The binder covers an arginine-rich face of Endonuclease V, where helices and neighboring loops offer a mix of positive charge and nonpolar patches. It is a 63-residue minibinder with three helices and a long acidic loop between the second and third.

Target sequence: MTRINVVAPTELSRQHLVAEYRELPRIFNLVRKAIERGERPDLLAIPEYTLGRGHVRFFYPRLLYLADRQAALVAEMQARGYAPFYTEHPTITHADIPREWWSDWLPDEHAYAINRARIAERS

Starting binder sequence: SEEELEEEFEEAVDRTIDAEPPVPDEVIDAIDKKYGLDDEDEDEDDYKKRFVLYAKVYKKLLA

A model of the two together, with the target as the first chain:
Amino acid sequence: MTRINVVAPTELSRQHLVAEYRELPRIFNLVRKAIERGERPDLLAIPEYTLGRGHVRFFYPRLLYLADRQAALVAEMQARGYAPFYTEHPTITHADIPREWWSDWLPDEHAYAINRARIAERS
Amino acid sequence: SEEELEEEFEEAVDRTIDAEPPVPDEVIDAIDKKYGLDDEDEDEDDYKKRFVLYAKVYKKLLA
């Protein structure tokens, strides 16, 4: 089961949608720990979306993508009639994280292809 | 067992869609440290086990 997907939340099963919603915000805390270790944001450390080594660390400097993704997951959950506990946009709840970590990211065709293939394999 | 893991995972999903608060970060950090879990580890298949573990430990703490 992929921790952070790139496909639209409407494509996700009930289990995958809910699991990503719950797992995604943990990355904000991992970034706080990285800051405590003296790390700086580095878009080139993991330059491409990957399903293996670096999957989570790819997102450390791309927190705006994660924030918008979380909002989209919540919106889809609400559209399905679910009642997620957290509905506030992560840019509000995680505003303590310095701005240099909040880059956006646009998934490319390769990212969509590998994510869809993994979802199909795990379904 | 794999069947028990799947059932526990589905139960945790059911609670999450019914407005159960997520496990606090401090509790997750303590569990990760106690059980030697590296959340930066890339094995996405272990993610279901961790999801269930966090839910179980937190439920026990609230009891």
């Amino acid at each position: 089961m992929t921790r952070i997907n790139v496909v639209a939340p409407t494509e996700l099963s009930r289990q995958h949608l809910v699991a990503e919603y719950r797992e995604l915000p943990r990355i904000f805390n991992l970034v706080r720990k990285a800051i405590e270790r003296g790390e700086r944001p580095d878009l080139l450390a993991i330059p491409e979306y990957t399903l293996g080594r670096g999957h989570v660390r790819f997102f450390y400097p791309r927190l705006l993508y994660l924030a918008d993704r979380q909002a989209a997951l919540v919106a889809e959950m609400q559209a399905r009639g679910y009642a997620p506990f957290y509905t506030e946009h992560p840019t509000i709840t995680h505003a303590d994280i310095p701005r240099e970590w909040w880059s956006d990211w646009l998934p490319d065709e390769h990212a969509y292809a590998i994510n869809r293939a993994r979802i199909a394999e795990r379904s | 067992s794999e069947e028990e893991l799947e059932e526990e995972f589905e139960e945790a999903v059911d609670r999450t869609i019914d407005a159960e608060p997520p496990v606090p970060d401090e509790v997750i950090d303590a569990i990760d440290k106690k059980y030697g879990l590296d959340d930066e580890d890339e094995d996405e298949d272990d993610y279901k086990k961790r999801f269930v573990l966090y839910a179980k430990v937190y439920k026990k703490l609230l009891a």

Every structure and every verdict on binding here comes from computation, not measurement. Each variant is built on the best design so far and compared with it, and all mutations are in the binder.

## Variant 1: T16V

Is predicted binding to the target diminished in the T16V variant? Yes, greatly. Binder T16, in the first helix, rests against target V18 and Y21 and hydrogen-bonds to target R22. Valine is similar in size but has no hydroxyl, and the variant cannot be placed on the target with confidence. The hydrogen bond may matter in this particular sequence, though there is no reliable structure to confirm it.

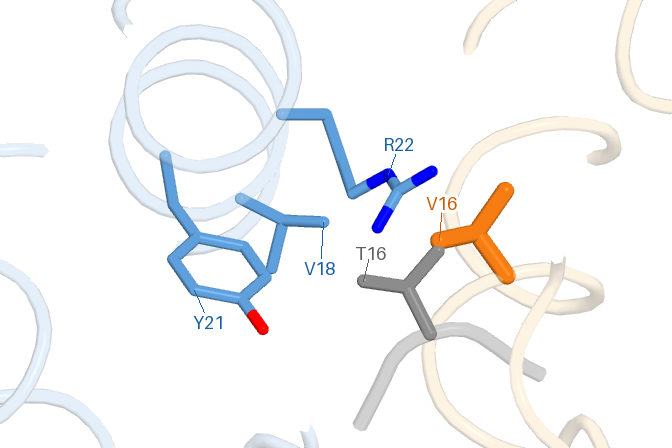
T16V beside target V18, Y21 and R22, with the old side chain in gray, the new one in orange and target residues in blue. In every panel, a dashed line is a polar contact in that particular model; some don't hold up in repeat predictions, and the text doesn't count them.

## Variant 2: T16V and D25Q

Is T16V paired with D25Q bad news for predicted binding? Yes, it suffers badly. Binder D25, in the second helix, lies against target N29, and glutamine makes it longer and uncharged. Again no trustworthy complex emerges. T16V alone already has that effect, so all we learn about D25Q is that it provides no rescue.

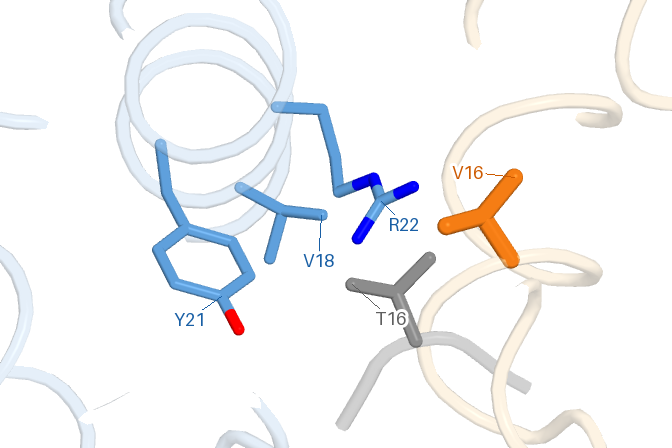
T16V with target V18, Y21 and R22.

## Variant 3: P21A and D25Q

Is modelled binding worse or better with P21A and D25Q? Much worse. Binder P21, in the loop after the first helix, sits on the ring of target F85. Alanine is smaller and frees the backbone, while D25Q removes a negative charge facing a positive surface. The binder's placement becomes uncertain, and neither mutation can be singled out. The starting design remains the best so far.

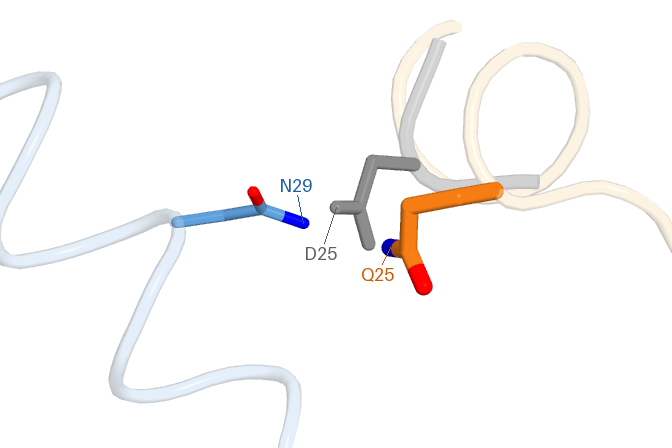
D25Q with target N29.

## Variant 4: D18K

Does D18K diminish predicted binding? No, it enhances it. Binder position 18, at the end of the first helix, only grazes target A83 as either aspartate or lysine, so its own contacts do not explain the gain. Nearby, binder T16 now also packs against target R22. One possibility is that lysine steadies the helix, since positive charge generally suits a helix's C-terminal end. D18K is carried forward.

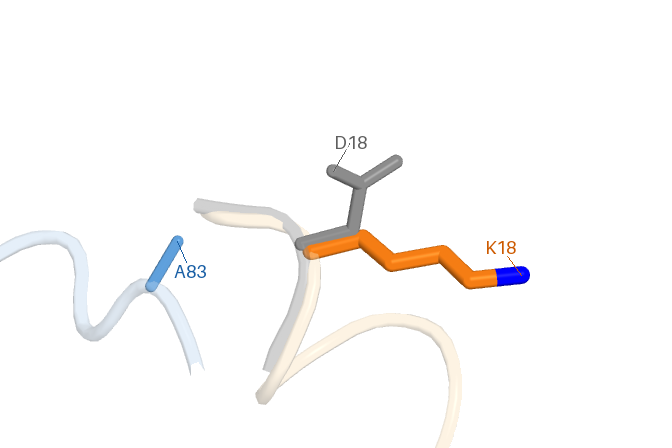
D18K with target A83.

## Variant 5: E10M, D41S and D43E

Are E10M, D41S and D43E bad news for computed binding? Yes, it drops sharply. Binder E10, in the first helix, forms a salt bridge with target R14 and a hydrogen bond with target Q15. Methionine merely leans on Q15, and binder E6 loses its hydrogen bond to that residue too. In the acidic loop, binder positions 41 and 43 have little target contact before or after. The lost polar contacts may contribute, but the loop mutations cannot be cleared.

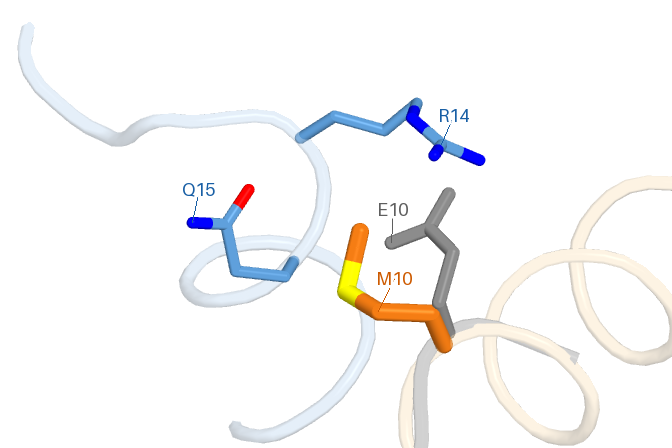
E10M with target R14 and Q15.

## Variant 6: E10Y and E44N

Is predicted binding worse or better with E10Y and E44N? Far worse, with no dependable placement of the binder. Tyrosine removes the charge that pairs binder E10 with target R14. In the acidic loop, asparagine removes the charge that pairs binder E44 with target R118 and R122. Weakening both sites together may be too much, but their separate costs are unknown.

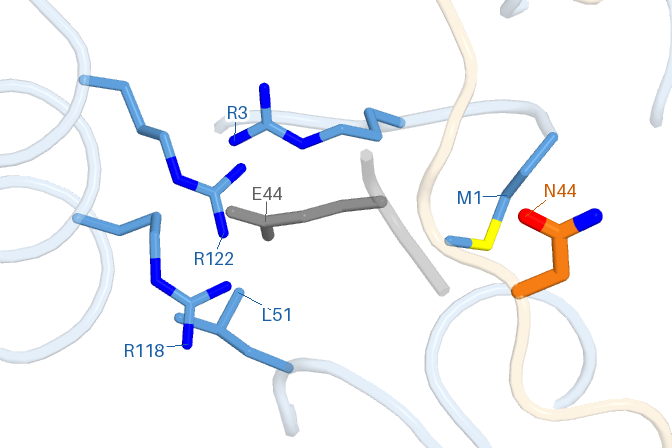
E44N, with the variant laid onto the earlier design's pose, near target R3, R118 and R122.

## Variant 7: E44Q and D45N

Is expected binding diminished by E44Q and D45N? No, it is about the same. Both mutations turn acids in the binder's long loop into neutral amides. Q44 gives up the salt bridges to target R118 and R122 and has no lasting contact, while N45 trades a salt bridge with R122 for a backbone hydrogen bond. These charge pairs seem dispensable, perhaps because they are exposed to water. Neither mutation is kept.

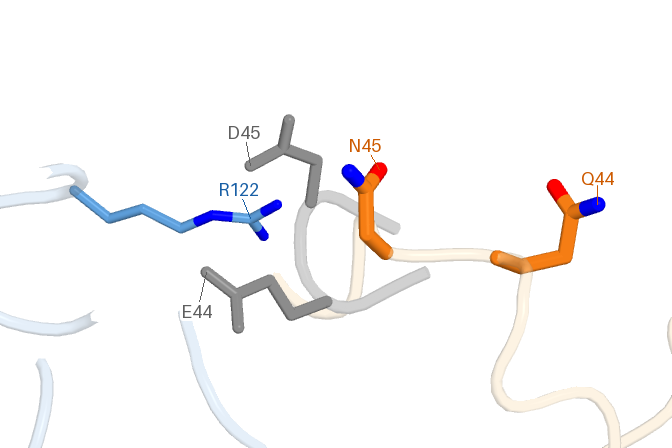
E44Q and D45N near target R122, with the old binder laid onto the new pose.

## Variant 8: A19G, P21A and E42D

Do A19G, P21A and E42D spell bad news for predicted binding? No, good news: it rises. Binder G19 loses alanine's packing on target A83 but keeps the backbone hydrogen bond to it, and binder A21 still touches target F85. In the acidic loop, the shorter D42 lets go of target R53 and G54. Elsewhere, binder I17 gains packing against target R14 and V18.

A more flexible loop may let the first helix settle closer, though no single mutation can take the credit. P21A, part of the setback in variant 3, is evidently acceptable in this company. All three are carried forward.

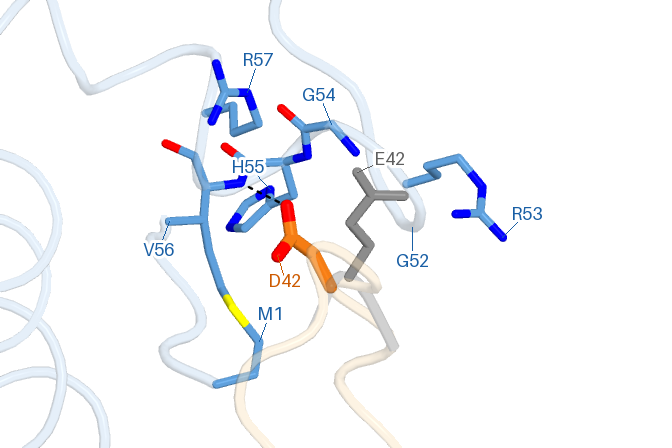
E42D beside the target stretch from G52 to R57.

## Variant 9: I17V and E44Q

Is modelled binding worse or better with I17V and E44Q? Neither; it is essentially unchanged. At binder position 17, in the first helix, the smaller valine loses touch with target V18 but keeps the packing on target R14 and Y82 and the backbone hydrogen bond to target A83. Binder Q44 again forfeits the salt bridges to target R118 and R122. Both losses appear tolerable, but the mutations are not kept.

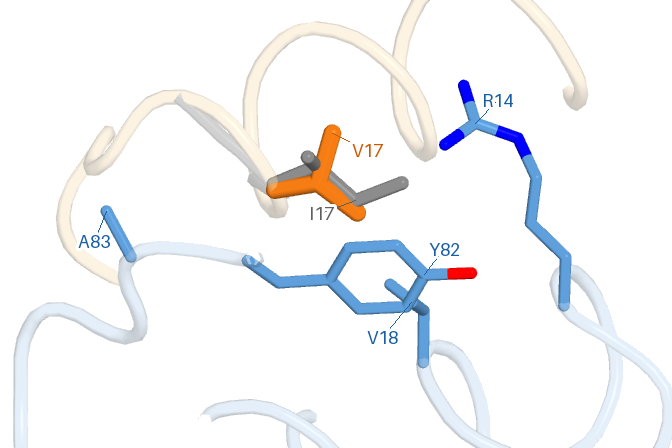
I17V with target R14, V18, Y82 and A83.

## Variant 10: E10Y, A12Q and G19Y

Is predicted binding diminished with E10Y, A12Q and G19Y? No, it holds roughly level. Binder Y10 replaces polar bonds to target R14 and Q15 with packing on Q15, and binder position 12, in the same helix, still only brushes target R22. Binder Y19 keeps the backbone bond to target A83 and adds packing on A83 and F85, which may offset losses elsewhere. So E10 is not indispensable, despite variants 5 and 6. The best design so far stands.

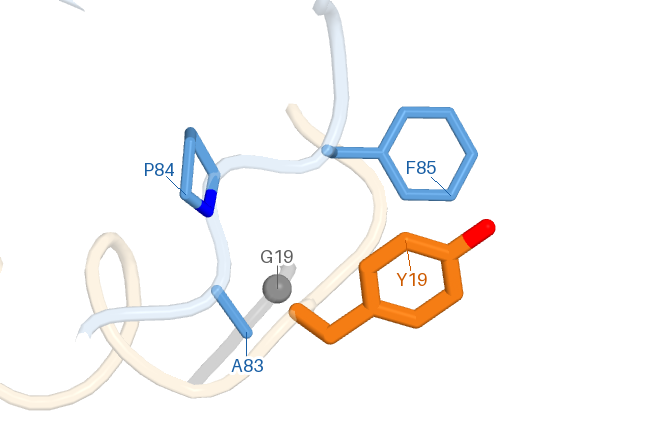
G19Y with target A83, P84 and F85.

## Variant 11: F51M and K59I

Are F51M and K59I bad news for computed binding? No, the news is neutral. Binder F51, in the third helix, packs against target A19 and R22. Methionine, also nonpolar, keeps the R22 contact, suggesting that an aromatic ring is not required. Binder position 59, farther along the helix, has no stable target contact either way. Neither mutation is adopted.

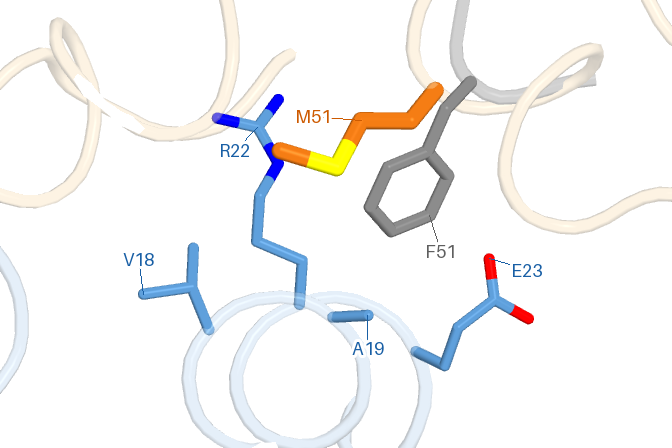
F51M with target V18, A19, R22 and E23.

## Variant 12: T16V and D39G

Is predicted binding worse or better with T16V and D39G? Better. Binder V16 loses threonine's hydrogen bond to target R22 but keeps the packing on target V18, Y21 and R22. The backbones of binder E20 and A21 now hydrogen-bond to R22, and E20 adds a salt bridge. Binder position 39, in the acidic loop, has no steady contact just before or after this mutation.

Why does this differ from variants 1 and 2? Plausibly the loop, now carrying G19 and A21, can satisfy R22 and make the hydroxyl unnecessary, although D39G or other inherited mutations may also matter. Both mutations are carried forward.

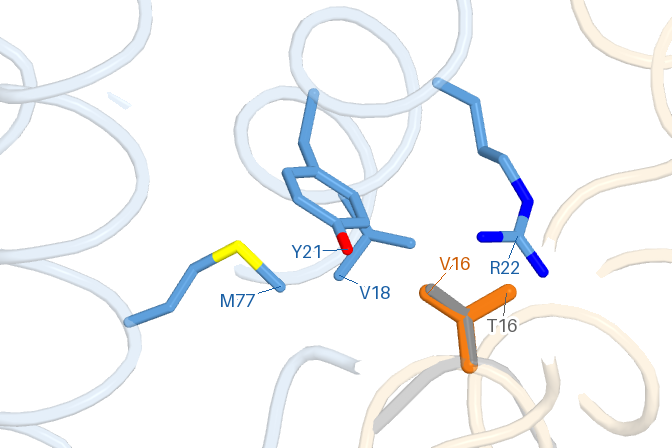
T16V with target V18, Y21, R22 and M77.

## Variant 13: P22L and D43E

Do P22L and D43E diminish expected binding? Yes, they do. Binder P22, in the first loop, nestles against target R22, F85 and Y86. Leucine makes no lasting contact, and binder E20 loses its bonds to R22, so proline's ring may help shape this loop.

Binder D43 by now packs on target T2, L51 and H55, bonds to the L51 backbone and forms a salt bridge with target R118. The longer glutamate has only a backbone bond to target M1. Either mutation could account for the decline.

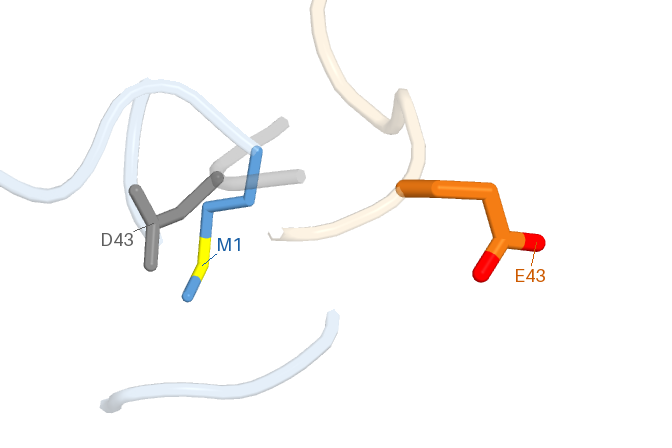
D43E near target M1, with the old binder laid onto the new pose.

## Variant 14: D41L and Y54K

Are D41L and Y54K bad news for modelled binding? Yes, it suffers. In the best design so far, binder D41 hydrogen-bonds to the backbone of target G54 through R57, a job well suited to a short carboxylate. Leucine's side chain cannot do this and instead lies against target T2, R3, L51 and H55. In the third helix, binder Y54 packs on and hydrogen-bonds to target R26, whereas lysine pairs with target E23. The new contacts apparently fail to repay the old ones.

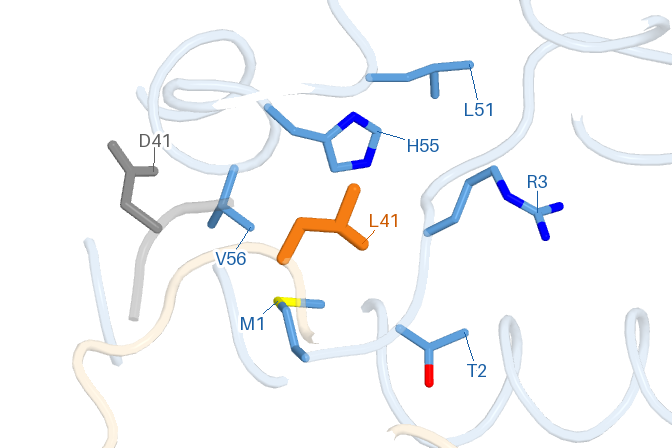
D41L near target T2, R3, L51 and H55, with the old binder laid onto the new pose.

## Variant 15: G19Y, D29I and D41A

Is predicted binding worse or better with G19Y, D29I and D41A? Far worse, and the binder's position is unresolved. Isoleucine cannot reproduce the hydrogen bond to target N29 or the salt bridge to target K33 made by binder D29, in the second helix. Alanine removes the carboxylate of binder D41. G19Y is tolerated in variant 10, which points toward the lost aspartates, although the surrounding sequence has since changed.

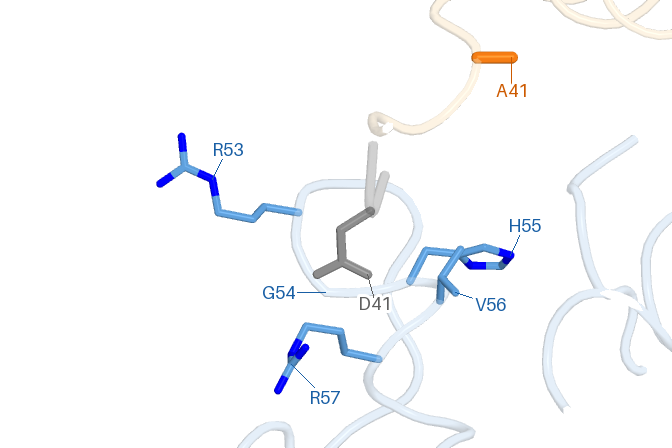
D41A, with the variant laid onto the earlier design's pose, beside target R53 through R57.

## Variant 16: K18V and D43Y

Is computed binding diminished in the K18V and D43Y variant? Yes, it falls. Binder position 18 still only skims target A83. Bulky, neutral Y43 loses the aspartate's contacts with target T2, L51, H55 and R118 and scarcely reaches target M1. Binder E20 and A21 also lose their bonds to target R22. D43Y is the more visible loss, but variant 4 shows that position 18 can matter with little direct contact.

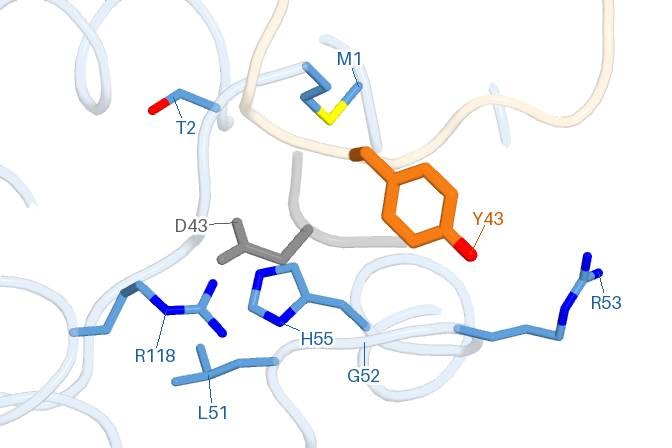
D43Y with target M1, T2, L51, H55 and R118.

## What this target wants

The best design overall is variant 12, which carries T16V, D18K, A19G, P21A, D39G and E42D. It is predicted to bind far better than the starting design, with a confidently modelled interface.

Final binder sequence: SEEELEEEFEEAVDRVIKGEAPVPDEVIDAIDKKYGLDGEDDDEDDYKKRFVLYAKVYKKLLA

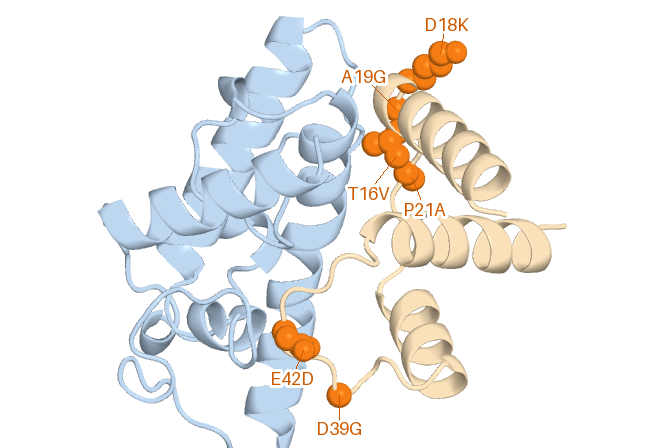
The final complex, with the target in pale blue, the binder in pale orange and side chains that differ from the start as orange spheres.

The predictions favor compact nonpolar side chains at binder positions 16 and 17, against target V18, Y21 and Y82, with lysine following at 18. The next loop should meet target A83 through its backbone, supply E20 and backbone hydrogen bonds to target R22, and keep P22 against target F85 and Y86. Valine at 16 is favored only in the later sequence, where R22 finds these other partners.

Elsewhere, the models favor aspartates at binder positions 29, 41 and 43, facing target K33, the G54 to R57 backbone and R118 respectively. They also favor keeping binder Y54 against target R26 and, less firmly, binder E10 against target R14. Binder position 51 accepts phenylalanine or methionine, and 44 and 45 tolerate the neutral amides of variant 7.

The predictions argue against putting larger or nonpolar side chains in place of those three aspartates, replacing binder P22 with leucine, or removing the hydroxyl of binder T16 from the starting sequence. Most of these preferences rest on combined mutations, so they are best applied with the surrounding sequence in mind.